# A minibinder for a Paenibacillus dinitrogenase iron-molybdenum cofactor biosynthesis domain-containing protein

Target sequence: MRIAFASIDGRHIDGHFGLCTAFSIFELKGGRYRWLESRSVAERQDEAEHDCRMETRVQLIGDCTLLFVCSIGGEAEKRLRQEGIMTLKTESEAEIIPQLDRLLSLMKGDAPLWLLQALRRADKNK

Starting binder: DSEFAAYLAKYAEDDEELEEAKNSGDPEEIAEIAEKNADESEEAEELLWYAMIAYLLIYLNSP

Modelled complex:
Amino acid sequence: MRIAFASIDGRHIDGHFGLCTAFSIFELKGGRYRWLESRSVAERQDEAEHDCRMETRVQLIGDCTLLFVCSIGGEAEKRLRQEGIMTLKTESEAEIIPQLDRLLSLMKGDAPLWLLQALRRADKNK
Amino acid sequence: DSEFAAYLAKYAEDDEELEEAKNSGDPEEIAEIAEKNADESEEAEELLWYAMIAYLLIYLNSP
């Protein structure tokens, strides 16, 4: 299962989805997490349309199941939902690793069965 | 608990089985029924989606 974090420094969650310039990508597998890569939003000549900028970001993380951001607009959240990407809003400057640690702890023993089955369903659709 | 239940109640108006679960007031029962029916019902799938988000947000923000 792949998880995206809106993050410039690769340590803190510090982005608005529509304005962030980078995503840090992690994989949760086999009771562990690992960093995969940082994905930068390509610097391009300004496209006139808001939907093109949103769609670029949606496609950039299209292989992910979860997205952590500080803020996101309702339109972008709906678009991500259509791609099967769950958005989790955090406090500004929340740290990435503590979120991953808590998520692993949940999946190892604290999660109810319905949640584990739901997460497997979401992961299989990727 | 009441935060999770309130969140789910918002999304489960049109499904008879989900409606009965909502009336029980047990948020875990609601989520279990939604998971059971998610392949057959768009309402159940949508409810399950928001149940996952709510549970994760509450858990991740727990001390």

All structures and binding outcomes here are computational estimates, and none has been measured.

## Helices 2 and 3 of the binder

Round 1 changes glutamate 35 to leucine and leucine 60 to serine. Binder Glu35 contacts target Trp114 and Gln117 and forms a salt bridge with Arg121, while Leu60 rests against target Phe68 and Arg102. (The binder ends at residue 63, so higher numbers always belong to the target.) Predicted binding is far weaker, and the starting design remains the incumbent, the best so far. No reliable pose emerges, perhaps because small, polar serine cannot cover Phe68.

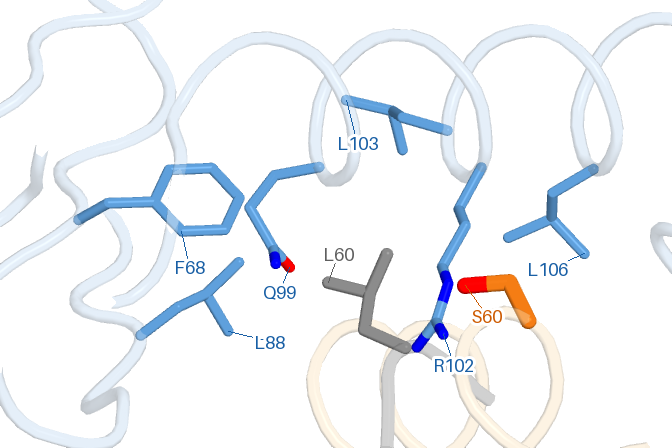
Leucine 60 to serine, overlaid on the earlier pose near Phe68 and Arg102, with the old side chain gray, the new orange and target residues blue. Dashes in these pictures mark polar contacts in a single prediction; the discussion ignores those that don't recur across predictions.

Round 2 mutates tryptophan 49 to phenylalanine and leucine 57 to glutamine, both in helix 3. Trp49 lies across target Arg81, Gly84, Ile85 and Met86, and Leu57 meets Leu88. Predicted affinity is higher, making this the incumbent. Phe49 covers the same patch, while Gln57 keeps Leu88 and hydrogen-bonds to the backbone of Lys89. That bond, which leucine's side chain cannot make, may contribute.

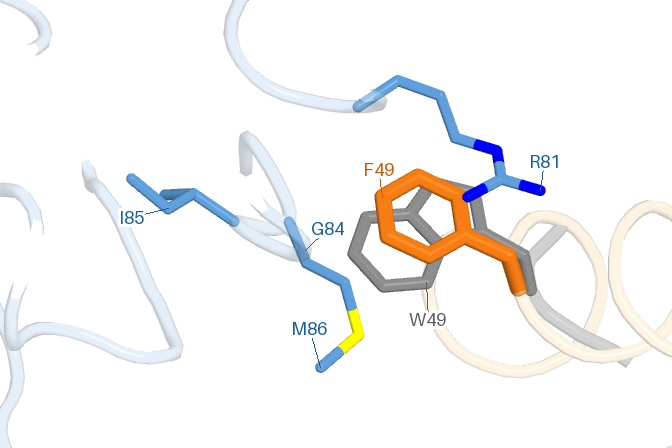
Tryptophan 49 to phenylalanine beside target Arg81, Gly84, Ile85 and Met86.

Round 3 takes glutamate 32 to leucine and glutamine 57 to tryptophan. Glu32 leans on target Trp114, and Gln57 holds the Lys89 backbone. The variant is much less likely to bind, by the model, and is dropped. Its placement is uncertain, but a bulky indole may fit poorly against the target strand.

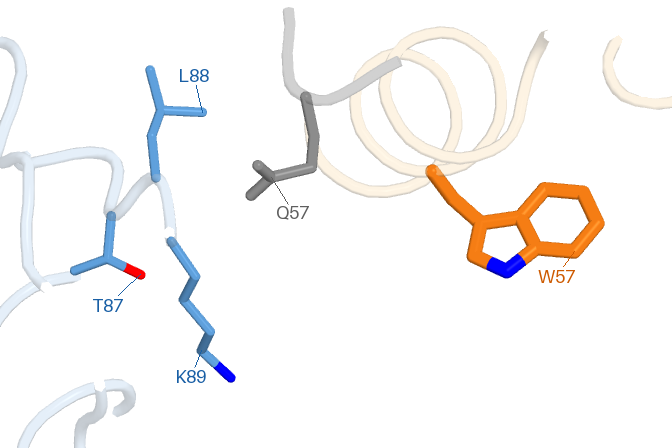
Glutamine 57 to tryptophan, overlaid on the earlier pose near target Thr87, Leu88 and Lys89.

Round 4 combines glutamate 28 to proline, glutamate 32 to lysine and isoleucine 53 to leucine. Glu28 hydrogen-bonds to target Trp114, Glu32 packs against it, and Ile53 sits on Met86. The combination is computed to be unfavorable, so the incumbent stays. Lys32 still reaches Trp114, but Pro28 and Leu53 only graze the target, suggesting looser packing.

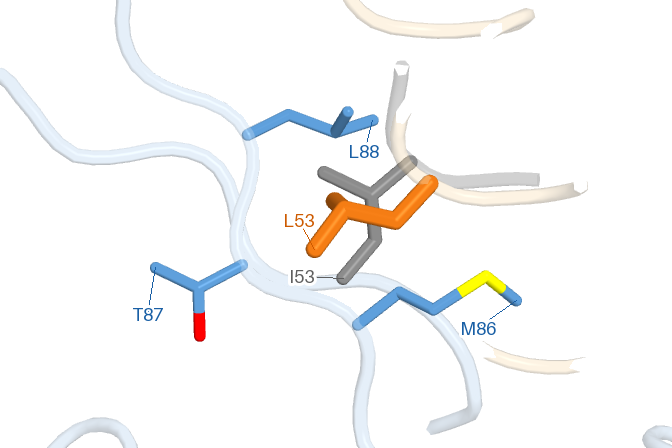
Isoleucine 53 to leucine near target Met86, Thr87 and Leu88.

Round 5 changes only glutamate 35 to tyrosine, replacing a residue that touches target Trp114 and Gln117 and pairs with Arg121. The variant is predicted to bind more tightly and becomes the incumbent. Tyr35 lies along Gln117, Ala118 and Arg121, and binder Glu46 now packs against Arg81. Covering this target helix with a ring appears to be worth more than the salt bridge.

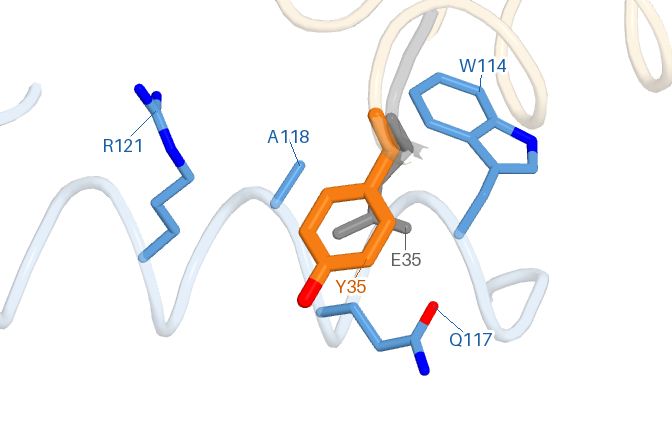
Glutamate 35 to tyrosine among target Trp114, Gln117, Ala118 and Arg121.

## The binder's C-terminal end and the surface around target Leu88

Round 6 mutates asparagine 61 to aspartate and serine 62 to asparagine. Asn61 brushes target Lys89 and Arg102, and Ser62 has a backbone hydrogen bond with Arg102. Predicted affinity is essentially unchanged, and the incumbent is retained. Both new residues merely skim Arg102, so that bond seems dispensable.

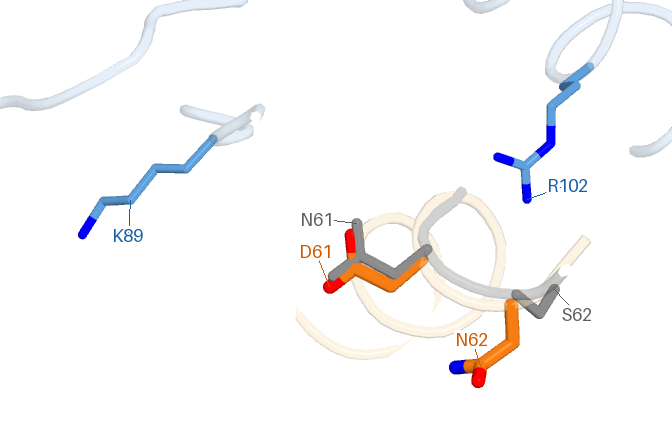
Serine 62 to asparagine and asparagine 61 to aspartate near target Lys89 and Arg102.

Round 7 introduces alanine 31 to glycine, glutamate 46 to aspartate and leucine 56 to isoleucine. The old residues contact target Trp114, Arg81 and Leu88, respectively. Predicted binding is stronger, and all three enter the incumbent. Gly31 hardly meets Trp114, and Asp46 keeps a salt bridge with Arg81. Ile56 reaches Leu106 and Leu115 as well as Leu88, while binder Glu45 switches from Arg81 to Arg121. Isoleucine's branching may suit this leucine cluster, though its effect is not isolated.

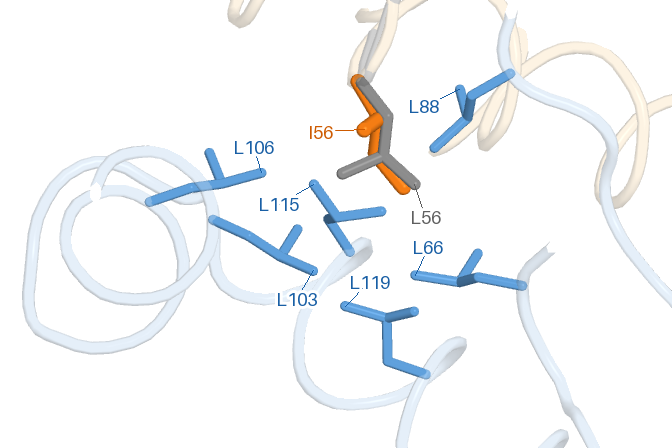
Leucine 56 to isoleucine among target leucines including Leu88, Leu106 and Leu115.

## Around target Trp114 and Arg121

Round 8 tests tyrosine 35 to leucine, where the ring covers target Gln117 and Ala118. The mutation is computed to be neutral and is not adopted. Leu35 keeps both contacts and adds Trp114, so nonpolar bulk seems to matter more than aromaticity. In hindsight, this casts suspicion on Ser60 in round 1.

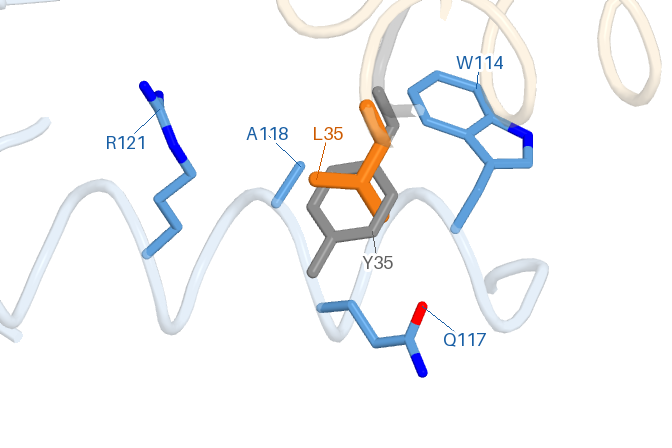
Tyrosine 35 to leucine beside target Trp114, Gln117, Ala118 and Arg121.

Round 9 pairs lysine 36 to glutamine with alanine 38 to serine. Lys36 has no lasting target contact, and Ala38, in a loop, grazes Arg121. Predicted affinity is lower, leaving the incumbent in place. Ser38 hydrogen-bonds to Arg121, while binder Glu28 loses Pro112 and Trp114. Glu28 also lets go in round 8 without penalty, so the contacts offer no clear explanation.

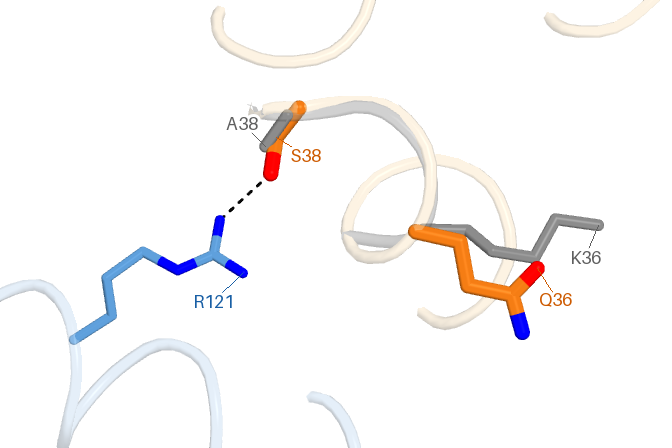
Alanine 38 to serine and lysine 36 to glutamine, with target Arg121.

Round 10 changes glutamate 28 to threonine. Glu28 packs against target Pro112 and Trp114 and hydrogen-bonds to the latter. The variant is about as likely to bind, by the model, and the incumbent stands. Thr28 scarcely reaches Trp114, but binder Ala51 and Tyr55 gain packing that may compensate.

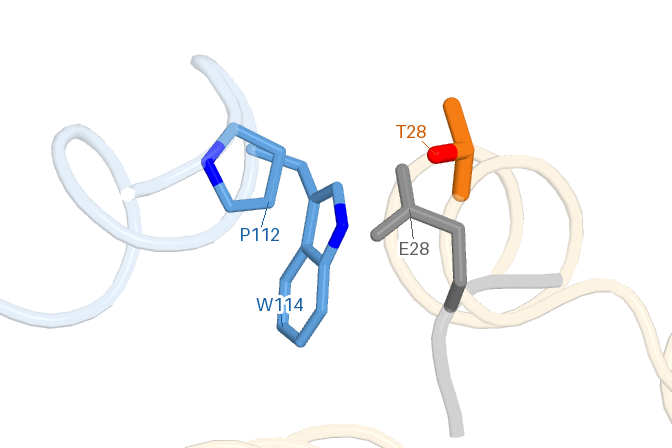
Glutamate 28 to threonine near target Pro112 and Trp114.

Round 11 mutates glutamate 28 to leucine, at the same site, and glutamate 45 to alanine, where the acid pairs with target Arg121. The pair is predicted to bind more weakly and is set aside. Leu28 preserves the packing without the hydrogen bond, and Ala45 loses contact. Since Thr28 is tolerated, removing the charge at 45 is a plausible cause.

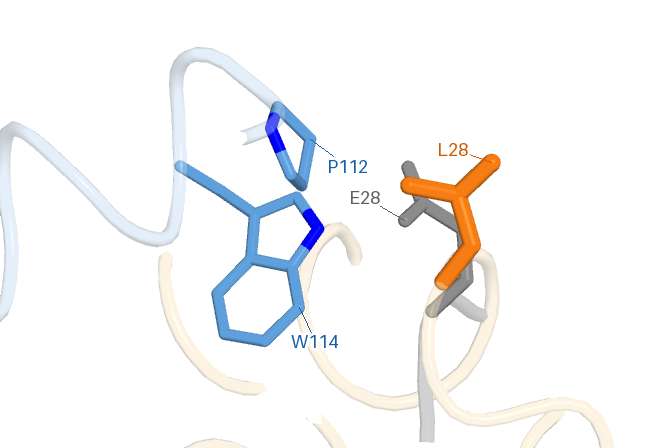
Glutamate 28 to leucine against target Pro112 and Trp114.

## Helix 3 and its flanking contacts

Round 12 makes three mutations: alanine 51 to arginine, isoleucine 56 to threonine and glutamine 57 to methionine. Ala51 skims target Trp114, Ile56 sits among the leucines, and Gln57 bonds to Lys89. Predicted affinity is far lower, and the incumbent holds. No dependable pose is found. A hydroxyl among leucines, a crowded arginine or the missing amide could each be responsible.

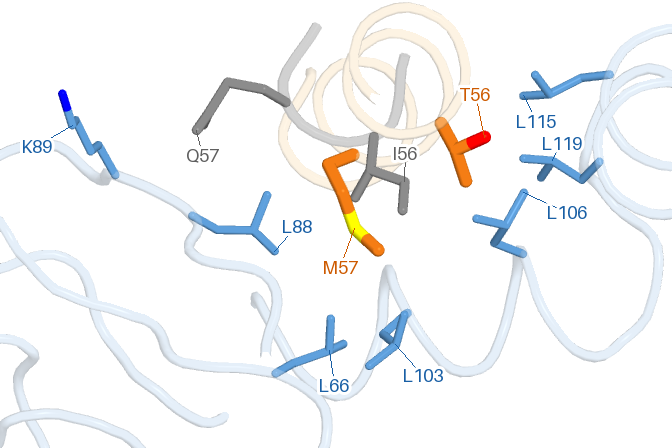
Isoleucine 56 to threonine and glutamine 57 to methionine near target Leu88, Lys89, Leu106 and Leu115.

Round 13 tries tyrosine 35 to glutamate and alanine 38 to glutamate. Tyr35 covers target Gln117 and Ala118, and Ala38 lightly touches Arg121. The pair is computed to be strongly unfavorable and is discarded. Both glutamates form salt bridges with Arg121, but binder Asp39 loses its own. The acids probably compete for one arginine while sacrificing the ring's packing.

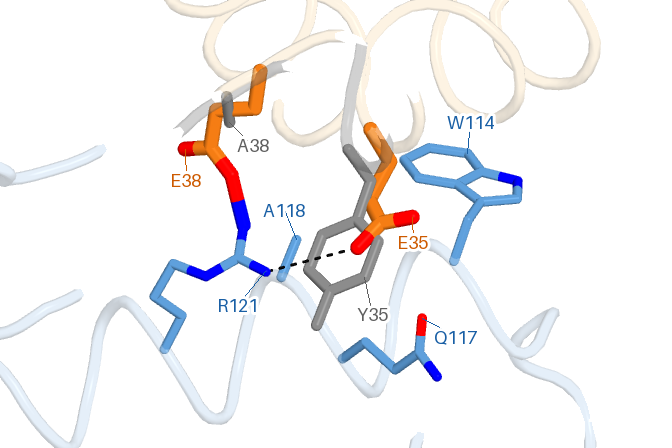
Tyrosine 35 to glutamate and alanine 38 to glutamate near target Trp114, Gln117, Ala118 and Arg121.

Round 14 combines glutamate 16 to proline with phenylalanine 49 to tryptophan. Glu16, in helix 1, has no steady target partner, and Phe49 covers target Arg81 and Gly84 to Met86. Predicted binding is weaker, so neither is kept. Trp49 touches the same residues, and binder Glu28 loses Trp114. Proline may disturb helix 1, or the larger ring may fit less well.

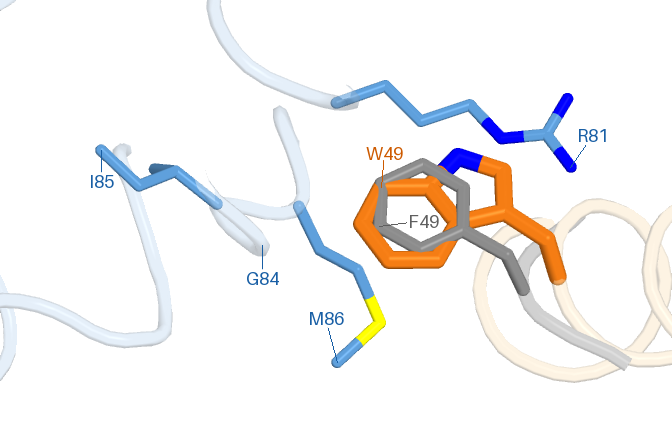
Phenylalanine 49 to tryptophan beside target Arg81, Gly84, Ile85 and Met86.

Round 15 shortens glutamate 45 to aspartate, at the salt bridge with target Arg121. Predicted affinity barely moves, and the incumbent keeps glutamate. Asp45 forms the same bridge, so either length apparently serves.

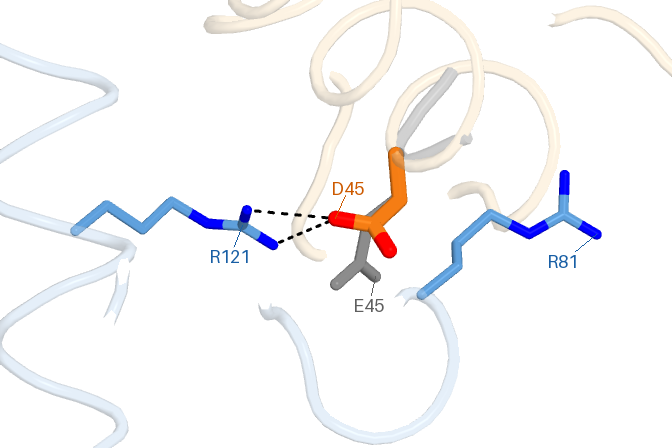
Glutamate 45 to aspartate with target Arg81 and Arg121.

Round 16 changes alanine 51 to tyrosine, tyrosine 55 to phenylalanine and isoleucine 56 to valine. Ala51 brushes target Trp114; Tyr55 meets Pro112, Trp114 and Leu115; and Ile56 contacts the leucine cluster. The variant is predicted to bind far more weakly and is not retained. Phe55 and Val56 keep their partners and Tyr51 adds little, while binder Glu28 and Tyr59 lose hydrogen bonds. These contacts do not readily explain so large a drop.

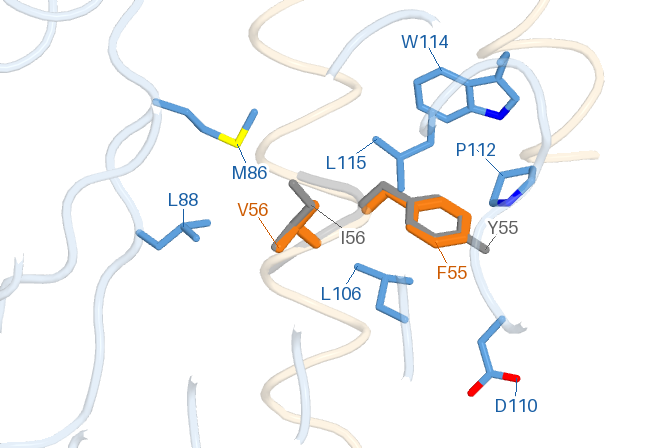
Tyrosine 55 to phenylalanine and isoleucine 56 to valine near target Leu88, Leu106, Pro112, Trp114 and Leu115.

Round 17 mutates phenylalanine 49 to leucine, tyrosine 55 to isoleucine and leucine 60 to arginine. The old residues cover the target's Met86 patch, Trp114 patch and Phe68, respectively. By the model, binding is much less likely, and the incumbent remains. The complex cannot be placed with confidence. Two rings are gone, and Arg60 may repel target Arg102.

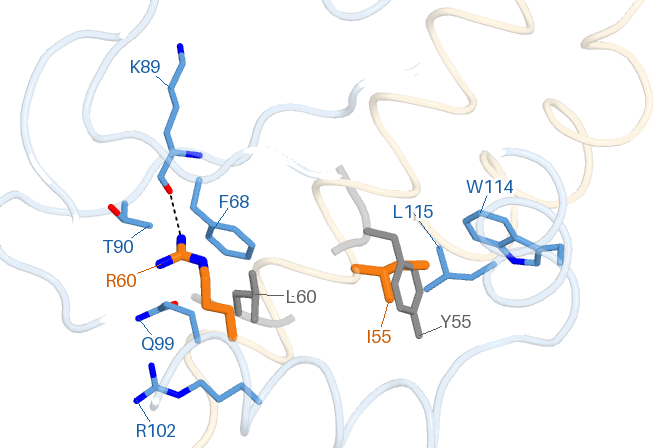
Leucine 60 to arginine and tyrosine 55 to isoleucine near target Phe68, Arg102, Trp114 and Leu115.

Round 18 brings glycine 31 to phenylalanine, tyrosine 35 to leucine and phenylalanine 49 to leucine. Gly31 grazes target Trp114, Tyr35 covers Gln117 and Ala118, and Phe49 spans Arg81 and Gly84 to Met86. Predicted binding is much weaker, so the variant is dropped. The binder shifts, with Phe31 against Trp114 and Leu49 retaining only Arg81. Leu35 alone is neutral, which points to crowding at 31, lost coverage at 49, or both.

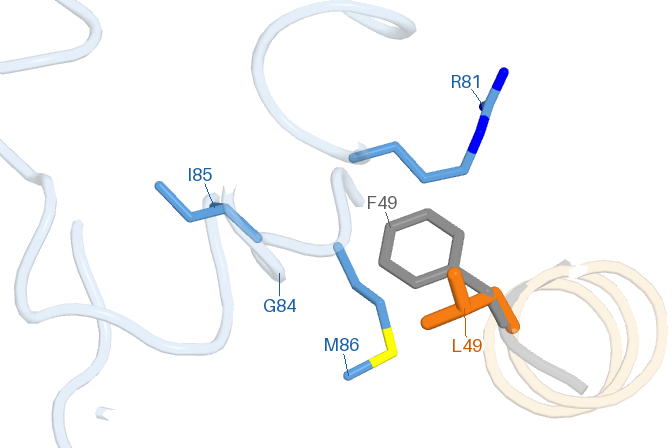
Phenylalanine 49 to leucine beside target Arg81, Gly84, Ile85 and Met86.

Round 19 combines aspartate 14 to lysine, aspartate 46 to glutamate and asparagine 61 to aspartate. Only Asp46 has a steady partner, target Arg81. Predicted affinity is about the same, and the incumbent stays. Glu46 only brushes Arg81, and binder Glu45 loses its bridge to Arg121. New packing by binder Tyr35, Ala51 and Tyr55 may compensate, and neither bridge appears essential.

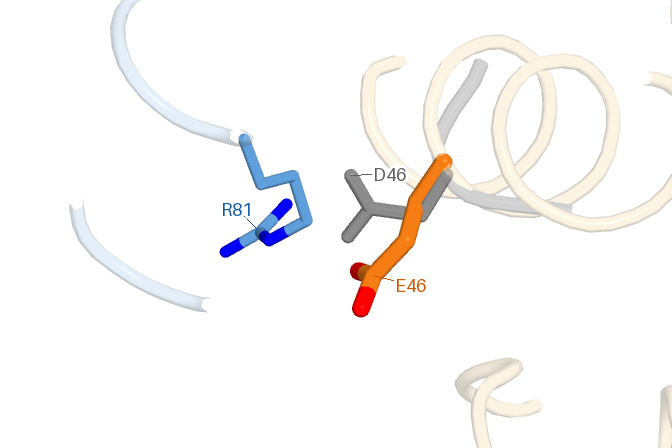
Aspartate 46 to glutamate near target Arg81.

## The interface as a whole

The best design is the round 7 incumbent, carrying Gly31, Tyr35, Asp46, Phe49, Ile56 and Gln57. It has a confidently modelled interface and is predicted to bind far more tightly than the starting design.

Final binder: DSEFAAYLAKYAEDDEELEEAKNSGDPEEIGEIAYKNADESEEAEDLLFYAMIAYIQIYLNSP

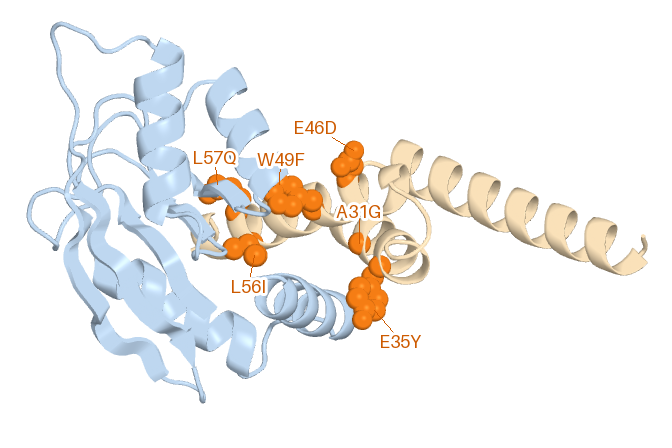
The final complex, with the target pale blue, the binder pale orange and side chains that differ from the start as orange spheres.

The predictions favor a largely nonpolar face on binder helix 3. Phe49 and Ile53 cover target Met86, Leu48 and Tyr55 meet Trp114, Met52 and Ile56 reach the target's leucines, and Leu60 covers Phe68. At the margins, Gln57 hydrogen-bonds to the Lys89 backbone and Tyr59 to Asp110. On helix 2, position 35 favors tyrosine or leucine over glutamate. Acids at 39, 45 and 46 complement target Arg121 and Arg81, although individual salt bridges seem negotiable.

The predictions disfavor crowding more acids around Arg121. They also caution against bulky residues at 31 or 51, polar ones at 56 or 60, and losing the ring at 49 or the amide at 57, though these lessons all come from combined mutations.